# Mutational analysis of a minibinder against a DUF3168 domain-containing protein

The target is a DUF3168 domain-containing protein from Eubacteriales.

Target sequence: MLSVWNKVNKRMMQKLKTDPDAPYPKLYLTSTDLSGAPTQLPCLYIKSLGEPTTGRDFQNTQCYITSTIELHAYSAASPNGSQTEARKIMDAAGDVMLGMGYELIAGPYPDNREYFRIIARFRRIVGDGDEL

Starting minibinder: HDEEEDEDLENLSNREMVEYLQREIKKFKDNGDVEDMEKAKEIIKKRFRYDDDDDDDDDDEEDEELWEIMMELFNEIEFLLNEAQ

Co-folded model of the target and the binder:
């Protein structure tokens, strides 16, 4: 079965948080469904919008999926955070997605509430044997 | 207890890692020992730093679930440590 969701989660954790040169070692990075506002800030929420099968070759020996990922970057209200912090987190997360071959298909755009939030969507068609 | 060294903890299987982290979280909630929780934090942090060259990219359904659980346990450990400080 072709799936890339866990590989996206691992790469984001590595590049943003756990690698020695990661820019945001204290970032609350989660892929679990948020039922409301995040409990820790700053936060990056990585949401899969699905990985539907989108193609097979003529031998029916390969399939393609379309992986769509929605990123939500959060920062606290002033003075403990800023829209600039949320944007910088999104820029770094977006660079990781682009490095995995995803294409930005929506955003980044602000969706501010009692805290700053920026949302973007990324999409890639992934075939068997493609690397991330 | 049969815990020996930090290096043995770093070599746990994914399932064993989940069980270790869950046990350490329960102990921290009971006794508040920051040093043991900081140790657990460093162990799981190393688990995320590198792909295993011997087993890379062959994720099955159980490994996918264990990685999600470990990510959530890491988040909980960081939350608890932050509240303790």
């Amino acid at each position: 079965m072709l799936s890339v969701w866990n590989k996206v989660n691992k790469r984001m954790m590595q590049k943003l948080k756990t690698d020695p040169d990661a820019p945001y070692p204290k970032l609350y990075l989660t892929s679990t469904d948020l039922s409301g506002a995040p409990t820790q800030l700053p936060c990056l929420y990585i949401k899969s919008l699905g990985e539907p099968t989108t193609g097979r070759d003529f031998q029916n020996t390969q399939c393609y999926i379309t992986s769509t990922i929605e990123l939500h970057a959060y920062s606290a209200a002033s003075p403990n955070g800023s829209q600039t912090e949320a944007r910088k987190i999104m820029d770094a997360a977006g660079d990781v997605m682009l490095g995995m071959g995803y294409e930005l298909i929506a955003g980044p755009y602000p969706d501010n509430r009692e805290y700053f939030r920026i949302i973007a969507r990324f999409r890639r068609i992934v075939g068997d044997g493609d690397e991330l | 207890h049969d815990e020996e060294e930090d290096e043995d903890l770093e070599n746990l299987s994914n399932r064993e890692m989940v069980e270790y982290l869950q046990r350490e979280i329960k102990k921290f909630k009971d006794n508040g020992d920051v040093e043991d929780m900081e140790k657990a934090k460093e162990i799981i942090k190393k688990r995320f730093r590198y792909d295993d060259d011997d087993d890379d990219d062959d994720d099955d359904e159980e490994d996918e679930e264990l990685w999600e659980i470990m990510m959530e346990l890491f988040n909980e450990i960081e939350f608890l440590l932050n509240e303790a400080q």

All structures and binding effects described here are computed predictions rather than measurements.

## 1. p.Asp53Glu

The first mutant lengthens the binder's Asp53, a helix 3 residue with no stable target contact. Predicted binding holds steady versus the starting design, which remains the running best. Glu53 also fails to engage the target, which probably explains why the extra methylene matters little.

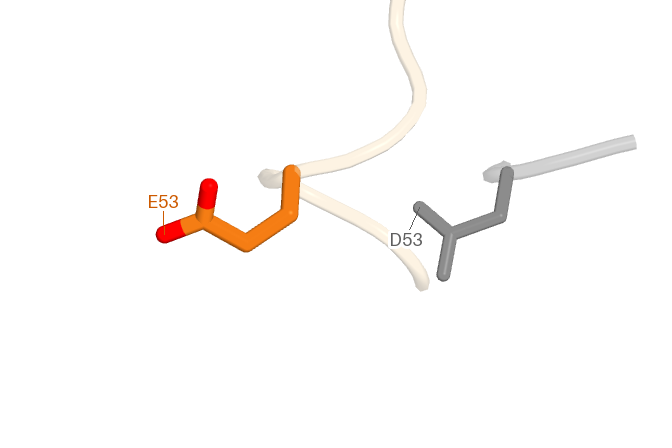
Close-up of p.Asp53Glu (old side chain gray, new orange), with the old binder superposed on the new pose and no target residue, otherwise blue, near enough to draw. Here and below, any dashes link polar atoms that lie close in one sampled model; the text follows the consensus of the predictions, so the two can differ.

## 2. p.Phe48Pro/p.Asp59Asn/p.Glu64Ala

In helix 3, Phe48 rests against target Met13 and Thr18; in helix 4, Glu64 meets target Asn6; loop residue Asp59 has no steady partner. This mutant is predicted to bind less strongly than the running best and is discarded. It cannot be placed reliably on the target. Proline plausibly disturbs the helix while removing an aromatic contact, although its effect is not isolated.

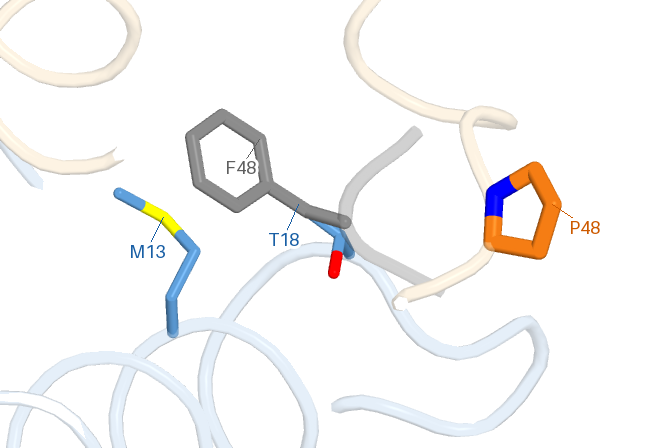
p.Phe48Pro near target Met13 and Thr18, with the mutant superposed on the earlier pose.

## 3. p.Asp59Glu

This mutation extends binder Asp59, which makes no lasting contact from its loop. The mutant is modelled to be about as good a binder as the running best and is not retained. Its pose is uncertain, so contacts cannot explain the result.

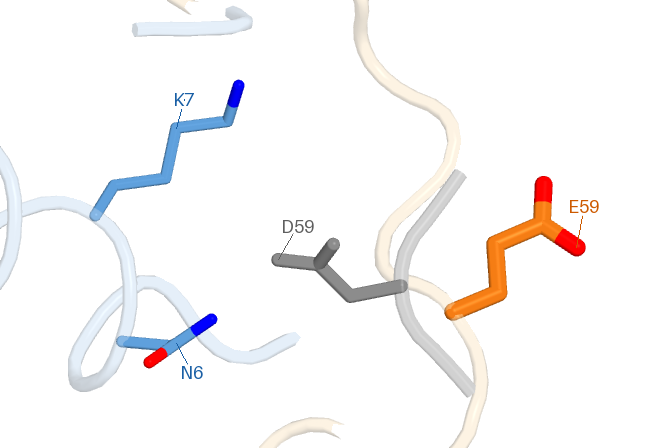
p.Asp59Glu with target Asn6 and Lys7.

## 4. p.Asp55Met

Asp55, another binder loop residue without a steady partner, becomes hydrophobic methionine. The mutant behaves in prediction as a binder equivalent to the running best, which stays unchanged. Met55 finds no stable contact either, so its nonpolar surface apparently goes unused in this design.

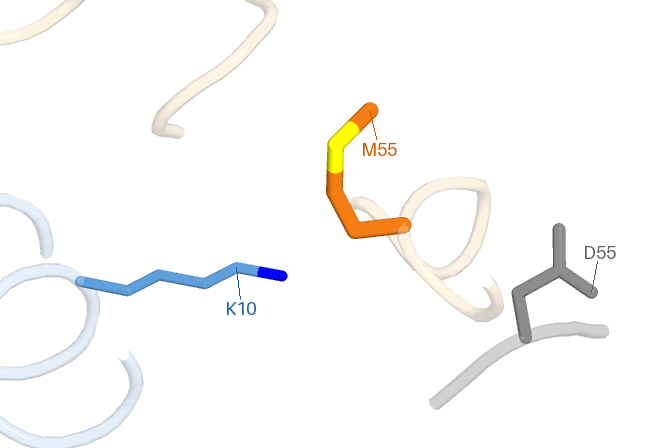
p.Asp55Met near target Lys10, with the old binder superposed on the new pose.

## 5. p.Glu64Asp

Glu64, lying against target Asn6, is shortened by one carbon. In terms of predicted binding, this is neither a gain nor a loss, and the running best stands. Asp64 keeps both the charge and the contact, suggesting that either length suffices.

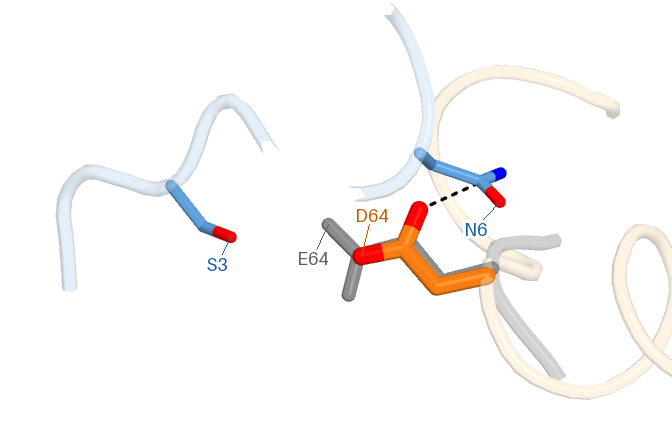
p.Glu64Asp with target Ser3 and Asn6.

## 6. p.Glu64Asp/p.Trp67Phe/p.Glu68Leu

Three helix 4 residues change together: Glu64 contacts target Asn6, Trp67 leans on target Lys10, and Glu68 grazes target Trp5. Introducing these mutations raises the computed affinity, and all three enter the running best.

Asp64 now makes a backbone hydrogen bond to target Asn6, which Leu68 also touches, and Phe67 lies across target Asn6, Asn9 and Lys10. Binder Met71 loses contact with target Leu29 and Thr30. A smaller ring and a nonpolar neighbour may fit this target helix more closely. Since p.Glu64Asp alone is neutral, the gain probably involves position 67, 68 or both.

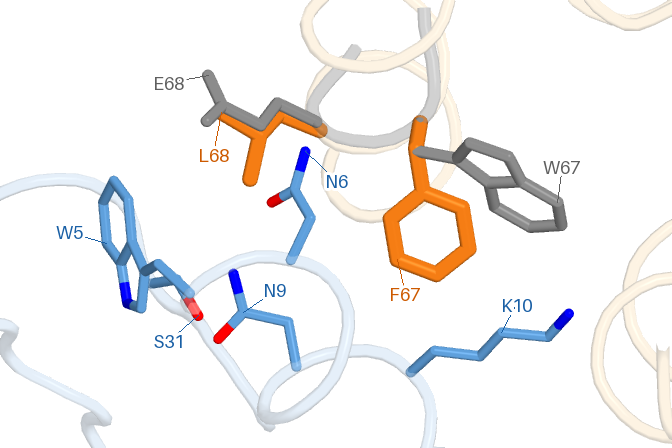
p.Trp67Phe/p.Glu68Leu with target Trp5, Asn6, Asn9, Lys10 and Ser31.

## 7. p.Asp59Glu

Binder Asp59, still without a stable partner, is lengthened in the new background. Modelled binding is essentially level with the running best, so aspartate stays. Glu59 makes no steady contact, consistent with a conservative exchange in a side chain facing solvent.

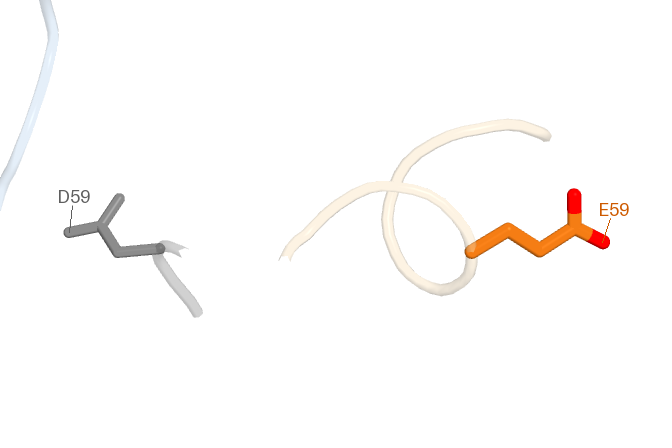
p.Asp59Glu, with the old binder superposed on the new pose and no target residue close enough to draw.

## 8. p.Lys45Arg/p.Asp52Ala/p.Glu78Leu

In helix 3, Lys45 contacts target Thr18 and Asp52 just reaches target Lys10; in helix 4, Glu78 forms a salt bridge with target Lys17. It seems from the prediction that this mutant binds far more strongly than the running best, which it replaces.

Arg45 keeps the threonine contact, Ala52 settles against target Lys10 and Gln14, and Leu78 only brushes target Lys17 and Pro25. Binder Asp53 gains a hydrogen bond to target Gln14 as Phe48 loses a backbone bond to it, and Asp64 adds a hydrogen bond and packing with target Asn6. The small, helix-favoring alanine may let helix 3 sit closer, although credit cannot be divided among the mutations. The salt bridge appears dispensable in this combination.

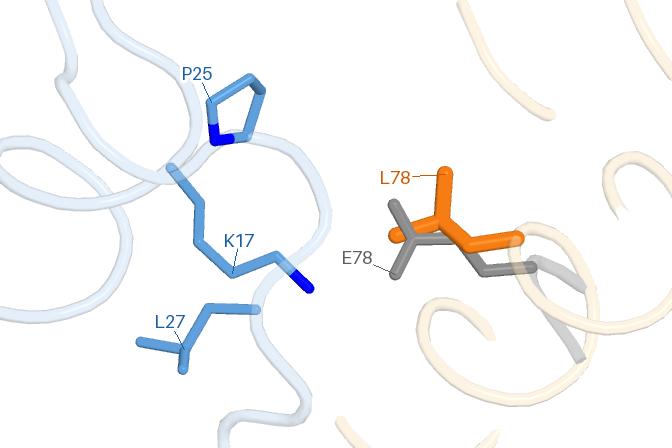
p.Glu78Leu with target Lys17, Pro25 and Leu27.

## 9. p.Ala52Asp/p.Phe67Ser/p.Met71Leu

In the running best, Ala52 contacts target Lys10 and Gln14, Phe67 covers target Asn9 and Lys10, and Met71 spans target Asn9, Met13 and, once again, Leu29 and Thr30. The mutant is predicted to be a far worse binder and is rejected. No dependable pose emerges. Serine removes an aromatic surface, branched leucine lacks methionine's reach, and aspartate returns charge to a close contact; any of these could contribute.

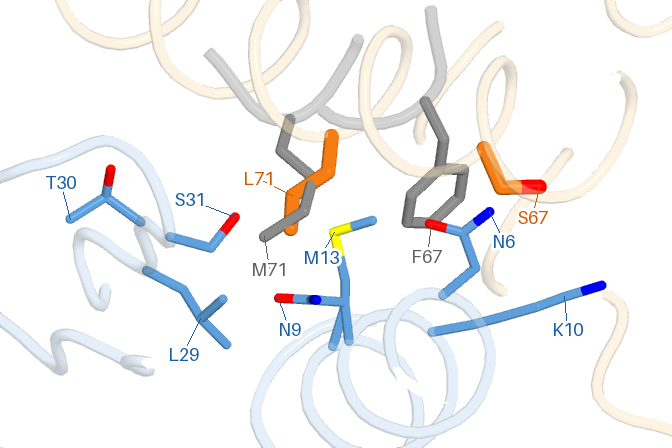
p.Phe67Ser/p.Met71Leu with target residues including Asn9, Lys10, Met13, Leu29 and Thr30.

## 10. p.Arg45Phe/p.Met71Asn/p.Phe79His

Arg45 touches target Thr18, Met71 bridges the target's helix and strand, and Phe79 in helix 4 rests on target Gln40. The mutant behaves as a severely compromised binder in prediction and is dropped.

Phe45 and His79 keep their partners, the histidine adding a hydrogen bond. Asn71 touches target Met13 and bonds to the backbone of target Leu29 but covers less of the site, and binder Leu68 loses target Trp5. New polar bonds apparently fail to replace broad nonpolar packing, though no single mutation can be blamed.

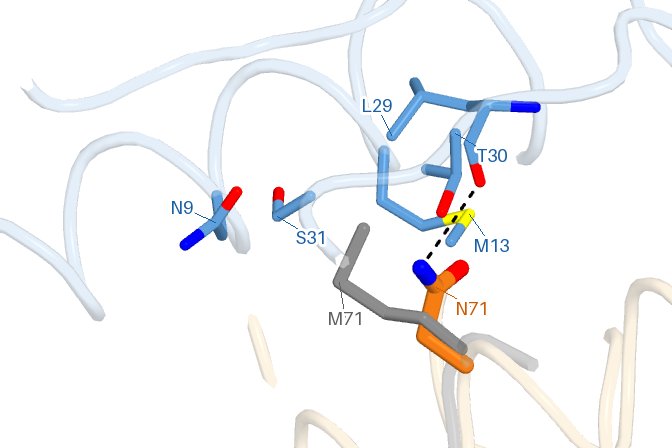
p.Met71Asn with target Asn9, Met13, Leu29, Thr30 and Ser31.

## 11. p.Phe48Met/p.Phe67Trp/p.Asn75Tyr

Phe48 and Phe67 both lie along the target helix. Asn75, in helix 4, sits against target Tyr28 and hydrogen-bonds to target Lys17 and the backbone of target Leu29. In terms of predicted binding, the mutant is a large step backward and is not kept. Its position on the target is unresolved. Tyrosine is probably too long to reproduce asparagine's bond to the strand, and the two phenylalanine replacements may further disturb the fit.

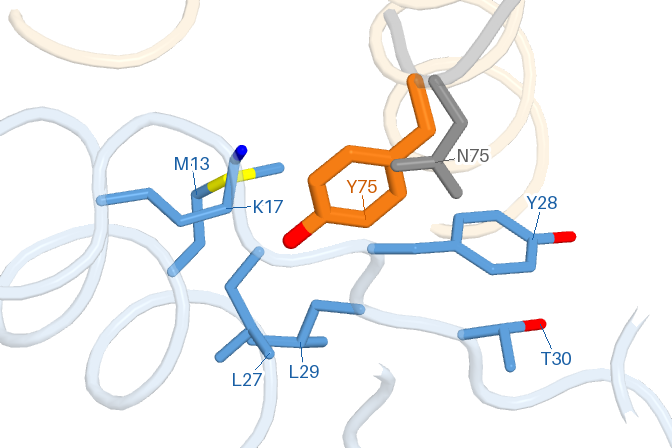
p.Asn75Tyr with target Met13, Lys17 and Leu27 through Thr30.

## 12. p.Arg45Gly/p.Leu78Thr/p.Asn82Leu

Arg45 contacts target Thr18, while in helix 4 Leu78 skims target Lys17 and Pro25, and Asn82 skims target Lys26. Introducing these mutations lowers the expected affinity, leaving the running best in place.

Gly45 hardly reaches the threonine and Thr78 remains marginal. Leu82 now lies against target Lys26, and Ala52 gains a backbone hydrogen bond to target Arg11. These additions may be outweighed by lost packing at position 45 and the poorer helix propensities of glycine and threonine.

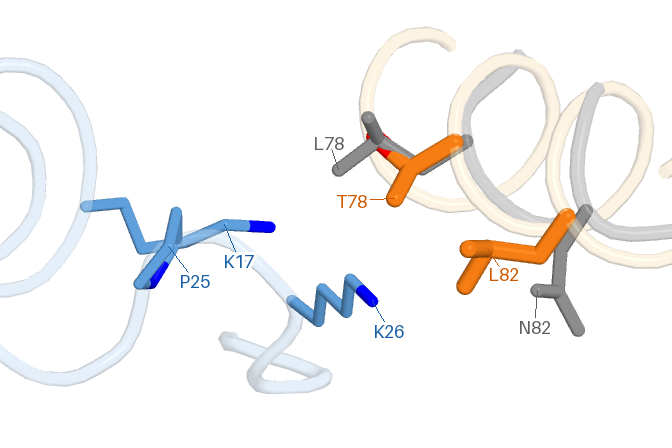
p.Leu78Thr/p.Asn82Leu with target Lys17, Pro25 and Lys26.

## 13. p.Asp53Glu/p.Glu72Arg/p.Phe74Leu

Asp53 hydrogen-bonds to target Gln14. In helix 4, Glu72 bonds to target Thr30 and touches Thr32, while Phe74 covers target Met13, Lys17 and Thr18. Predicted binding deteriorates sharply versus the running best, and the mutations are set aside. Without a trustworthy pose the cause is uncertain. Charge reversal at 72 and ring loss at 74 are candidates, and lengthening Asp53 may matter now that it has a partner.

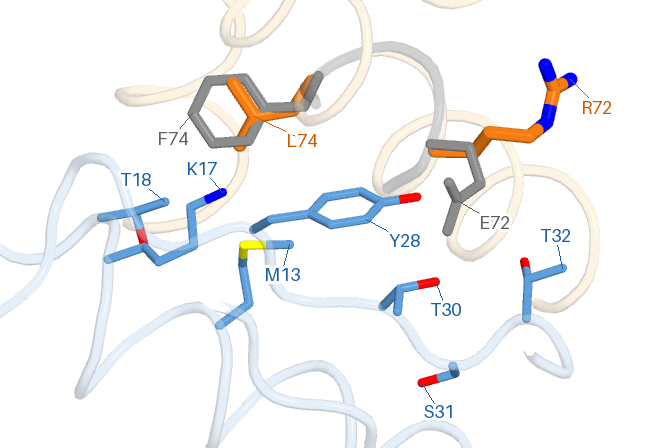
p.Glu72Arg/p.Phe74Leu with target residues including Met13, Lys17, Thr18, Thr30 and Thr32.

## 14. p.Arg45Asp/p.Arg49Lys/p.Leu68Ile

Arg45 touches target Thr18, and Leu68 touches target Trp5. Arg49, in helix 3, makes backbone hydrogen bonds to target Gln14 and Thr18, bonds to that threonine's backbone, and lies against target Thr18 and Pro20. The modelled mutant seems to bind much less strongly than the running best and is discarded.

Asp45 keeps its contact, but Lys49 only grazes the target and Ile68 shifts to target Ser31. Binder Ala52 and Asp53 lose their contacts too. Lysine may be unable to replace arginine's branched hydrogen-bonding group, loosening helix 3, though the other mutations could share responsibility.

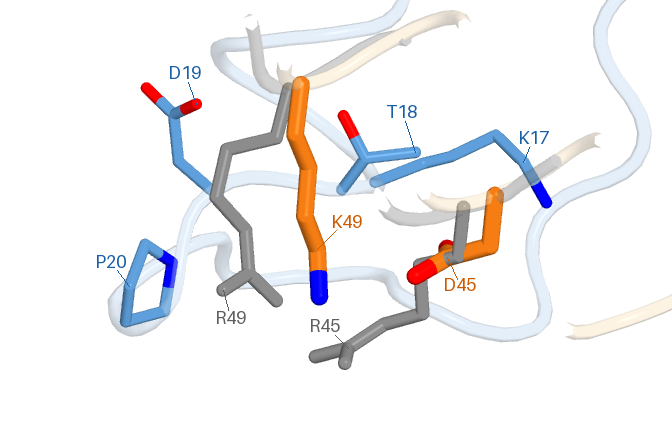
p.Arg45Asp/p.Arg49Lys with target Lys17, Thr18, Asp19 and Pro20.

## 15. p.Arg49Met/p.Leu68Ala/p.Phe79Trp

This mutant alters Arg49, with its bonds around target Thr18, together with Leu68 on target Trp5 and Phe79 on target Gln40. It is computed to be a much poorer binder than the running best and is not carried forward. No reliable arrangement is found. Methionine lacks arginine's hydrogen-bond donors, alanine shortens a nonpolar contact and tryptophan adds bulk, so several explanations remain open.

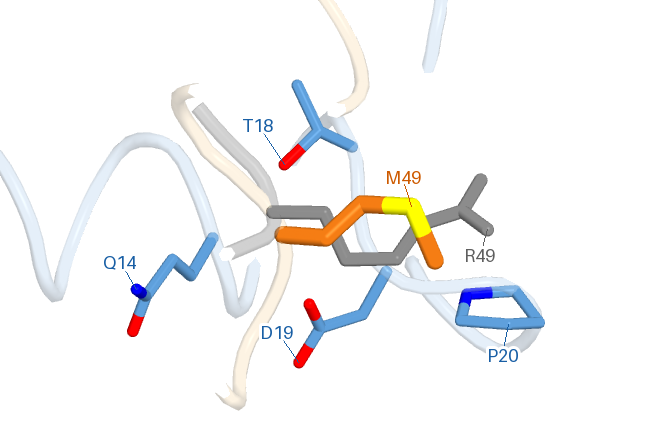
p.Arg49Met with target Gln14, Thr18, Asp19 and Pro20.

## 16. p.Arg49Tyr/p.Phe74Met/p.Leu78Tyr

These binder residues surround the end of the target helix: Arg49 holds target Thr18, Phe74 covers target Met13, Lys17 and Thr18, and Leu78 brushes the lysine. The mutant behaves in prediction as a greatly weakened binder and is rejected.

Tyr49 contacts only target Gln14, Met74 loses the lysine, and Tyr78 lies on target Lys17 and Thr18. Binder Glu72 and Asn82 gain contacts with target Tyr28 and Lys26, respectively, but Phe48 loses target Thr18 and Ala52 loses both partners. Helix 3 again seems to loosen in a mutant lacking Arg49.

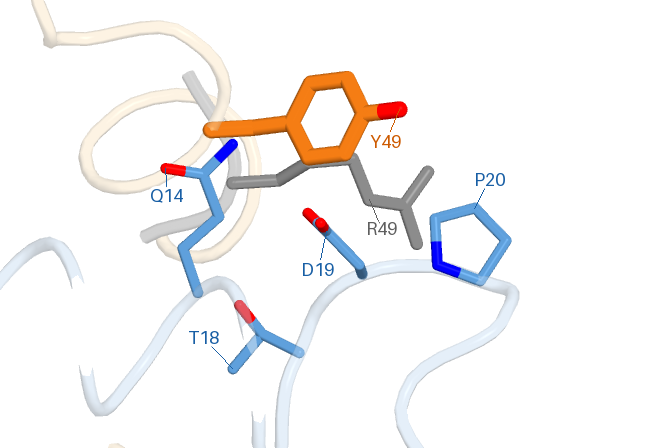
p.Arg49Tyr with target Gln14, Thr18, Asp19 and Pro20.

## 17. p.Asp55Met

Binder loop residue Asp55, still lacking a steady contact, again becomes methionine. In terms of predicted binding, this is an improvement, and the mutant becomes the running best.

Met55 lies against target Lys7 and Lys10, presumably along their aliphatic stems. Binder Asp59 gains a salt bridge to target Lys10, while Arg49 loses its bond to the backbone of target Thr18. Because the same mutation is neutral in mutant 4, the intervening changes probably position the loop where methionine can contribute.

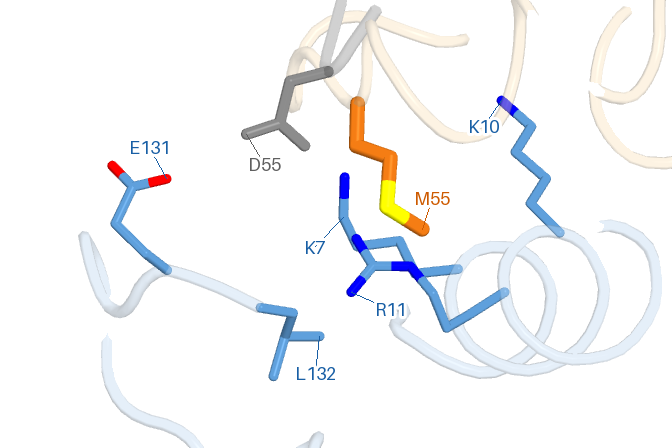
p.Asp55Met with target Lys7, Lys10, Arg11, Glu131 and Leu132.

## The resulting design and the target's preferences

The overall best is mutant 17, carrying p.Lys45Arg/p.Asp52Ala/p.Asp55Met/p.Glu64Asp/p.Trp67Phe/p.Glu68Leu/p.Glu78Leu. It is predicted to bind far better than the starting design, with a confidently modelled interface.

Final sequence: HDEEEDEDLENLSNREMVEYLQREIKKFKDNGDVEDMEKAKEIIRKRFRYDADDMDDDDDEEDDELFLIMMELFNEILFLLNEAQ

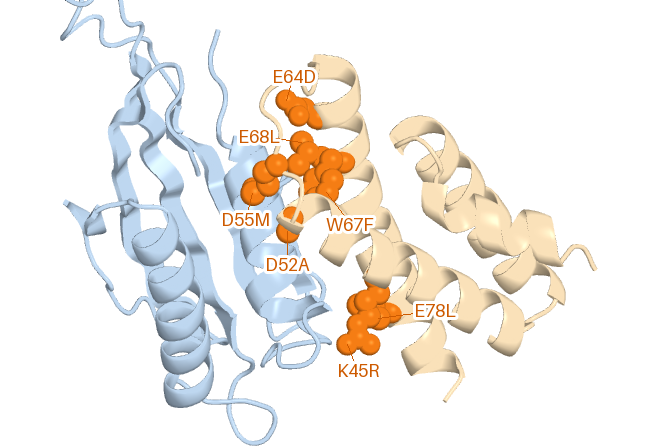
The whole final complex, with the target pale blue, the binder pale orange and side chains that differ from the start as orange spheres.

The predictions favor a nonpolar binder face along the target helix: phenylalanines at 48 and 74 and methionine at 71 around target Met13, extended by Phe67 over target Asn9 and Lys10 and Leu68 at target Trp5. Polar binder residues border this face, with Asn75 and Glu72 bonding to the target strand, Asp64 to target Asn6 and Asp53 to target Gln14. They also favor arginines at 45 and 49 beside target Thr18, a small residue at 52, and Phe79 on target Gln40; position 78 need not form a salt bridge. In this setting, target Lys7 and Lys10 suit a loop offering both Met55 for packing and Asp57 and Asp59 for salt bridges.

The predictions disfavor combinations that put proline or glycine in helix 3, replace Arg49, trade the central nonpolar residues for small polar ones, reverse the charge at 72 or enlarge Asn75. Each of these warnings rests on mutants with several changes, so it applies more securely to the combination than to any one mutation.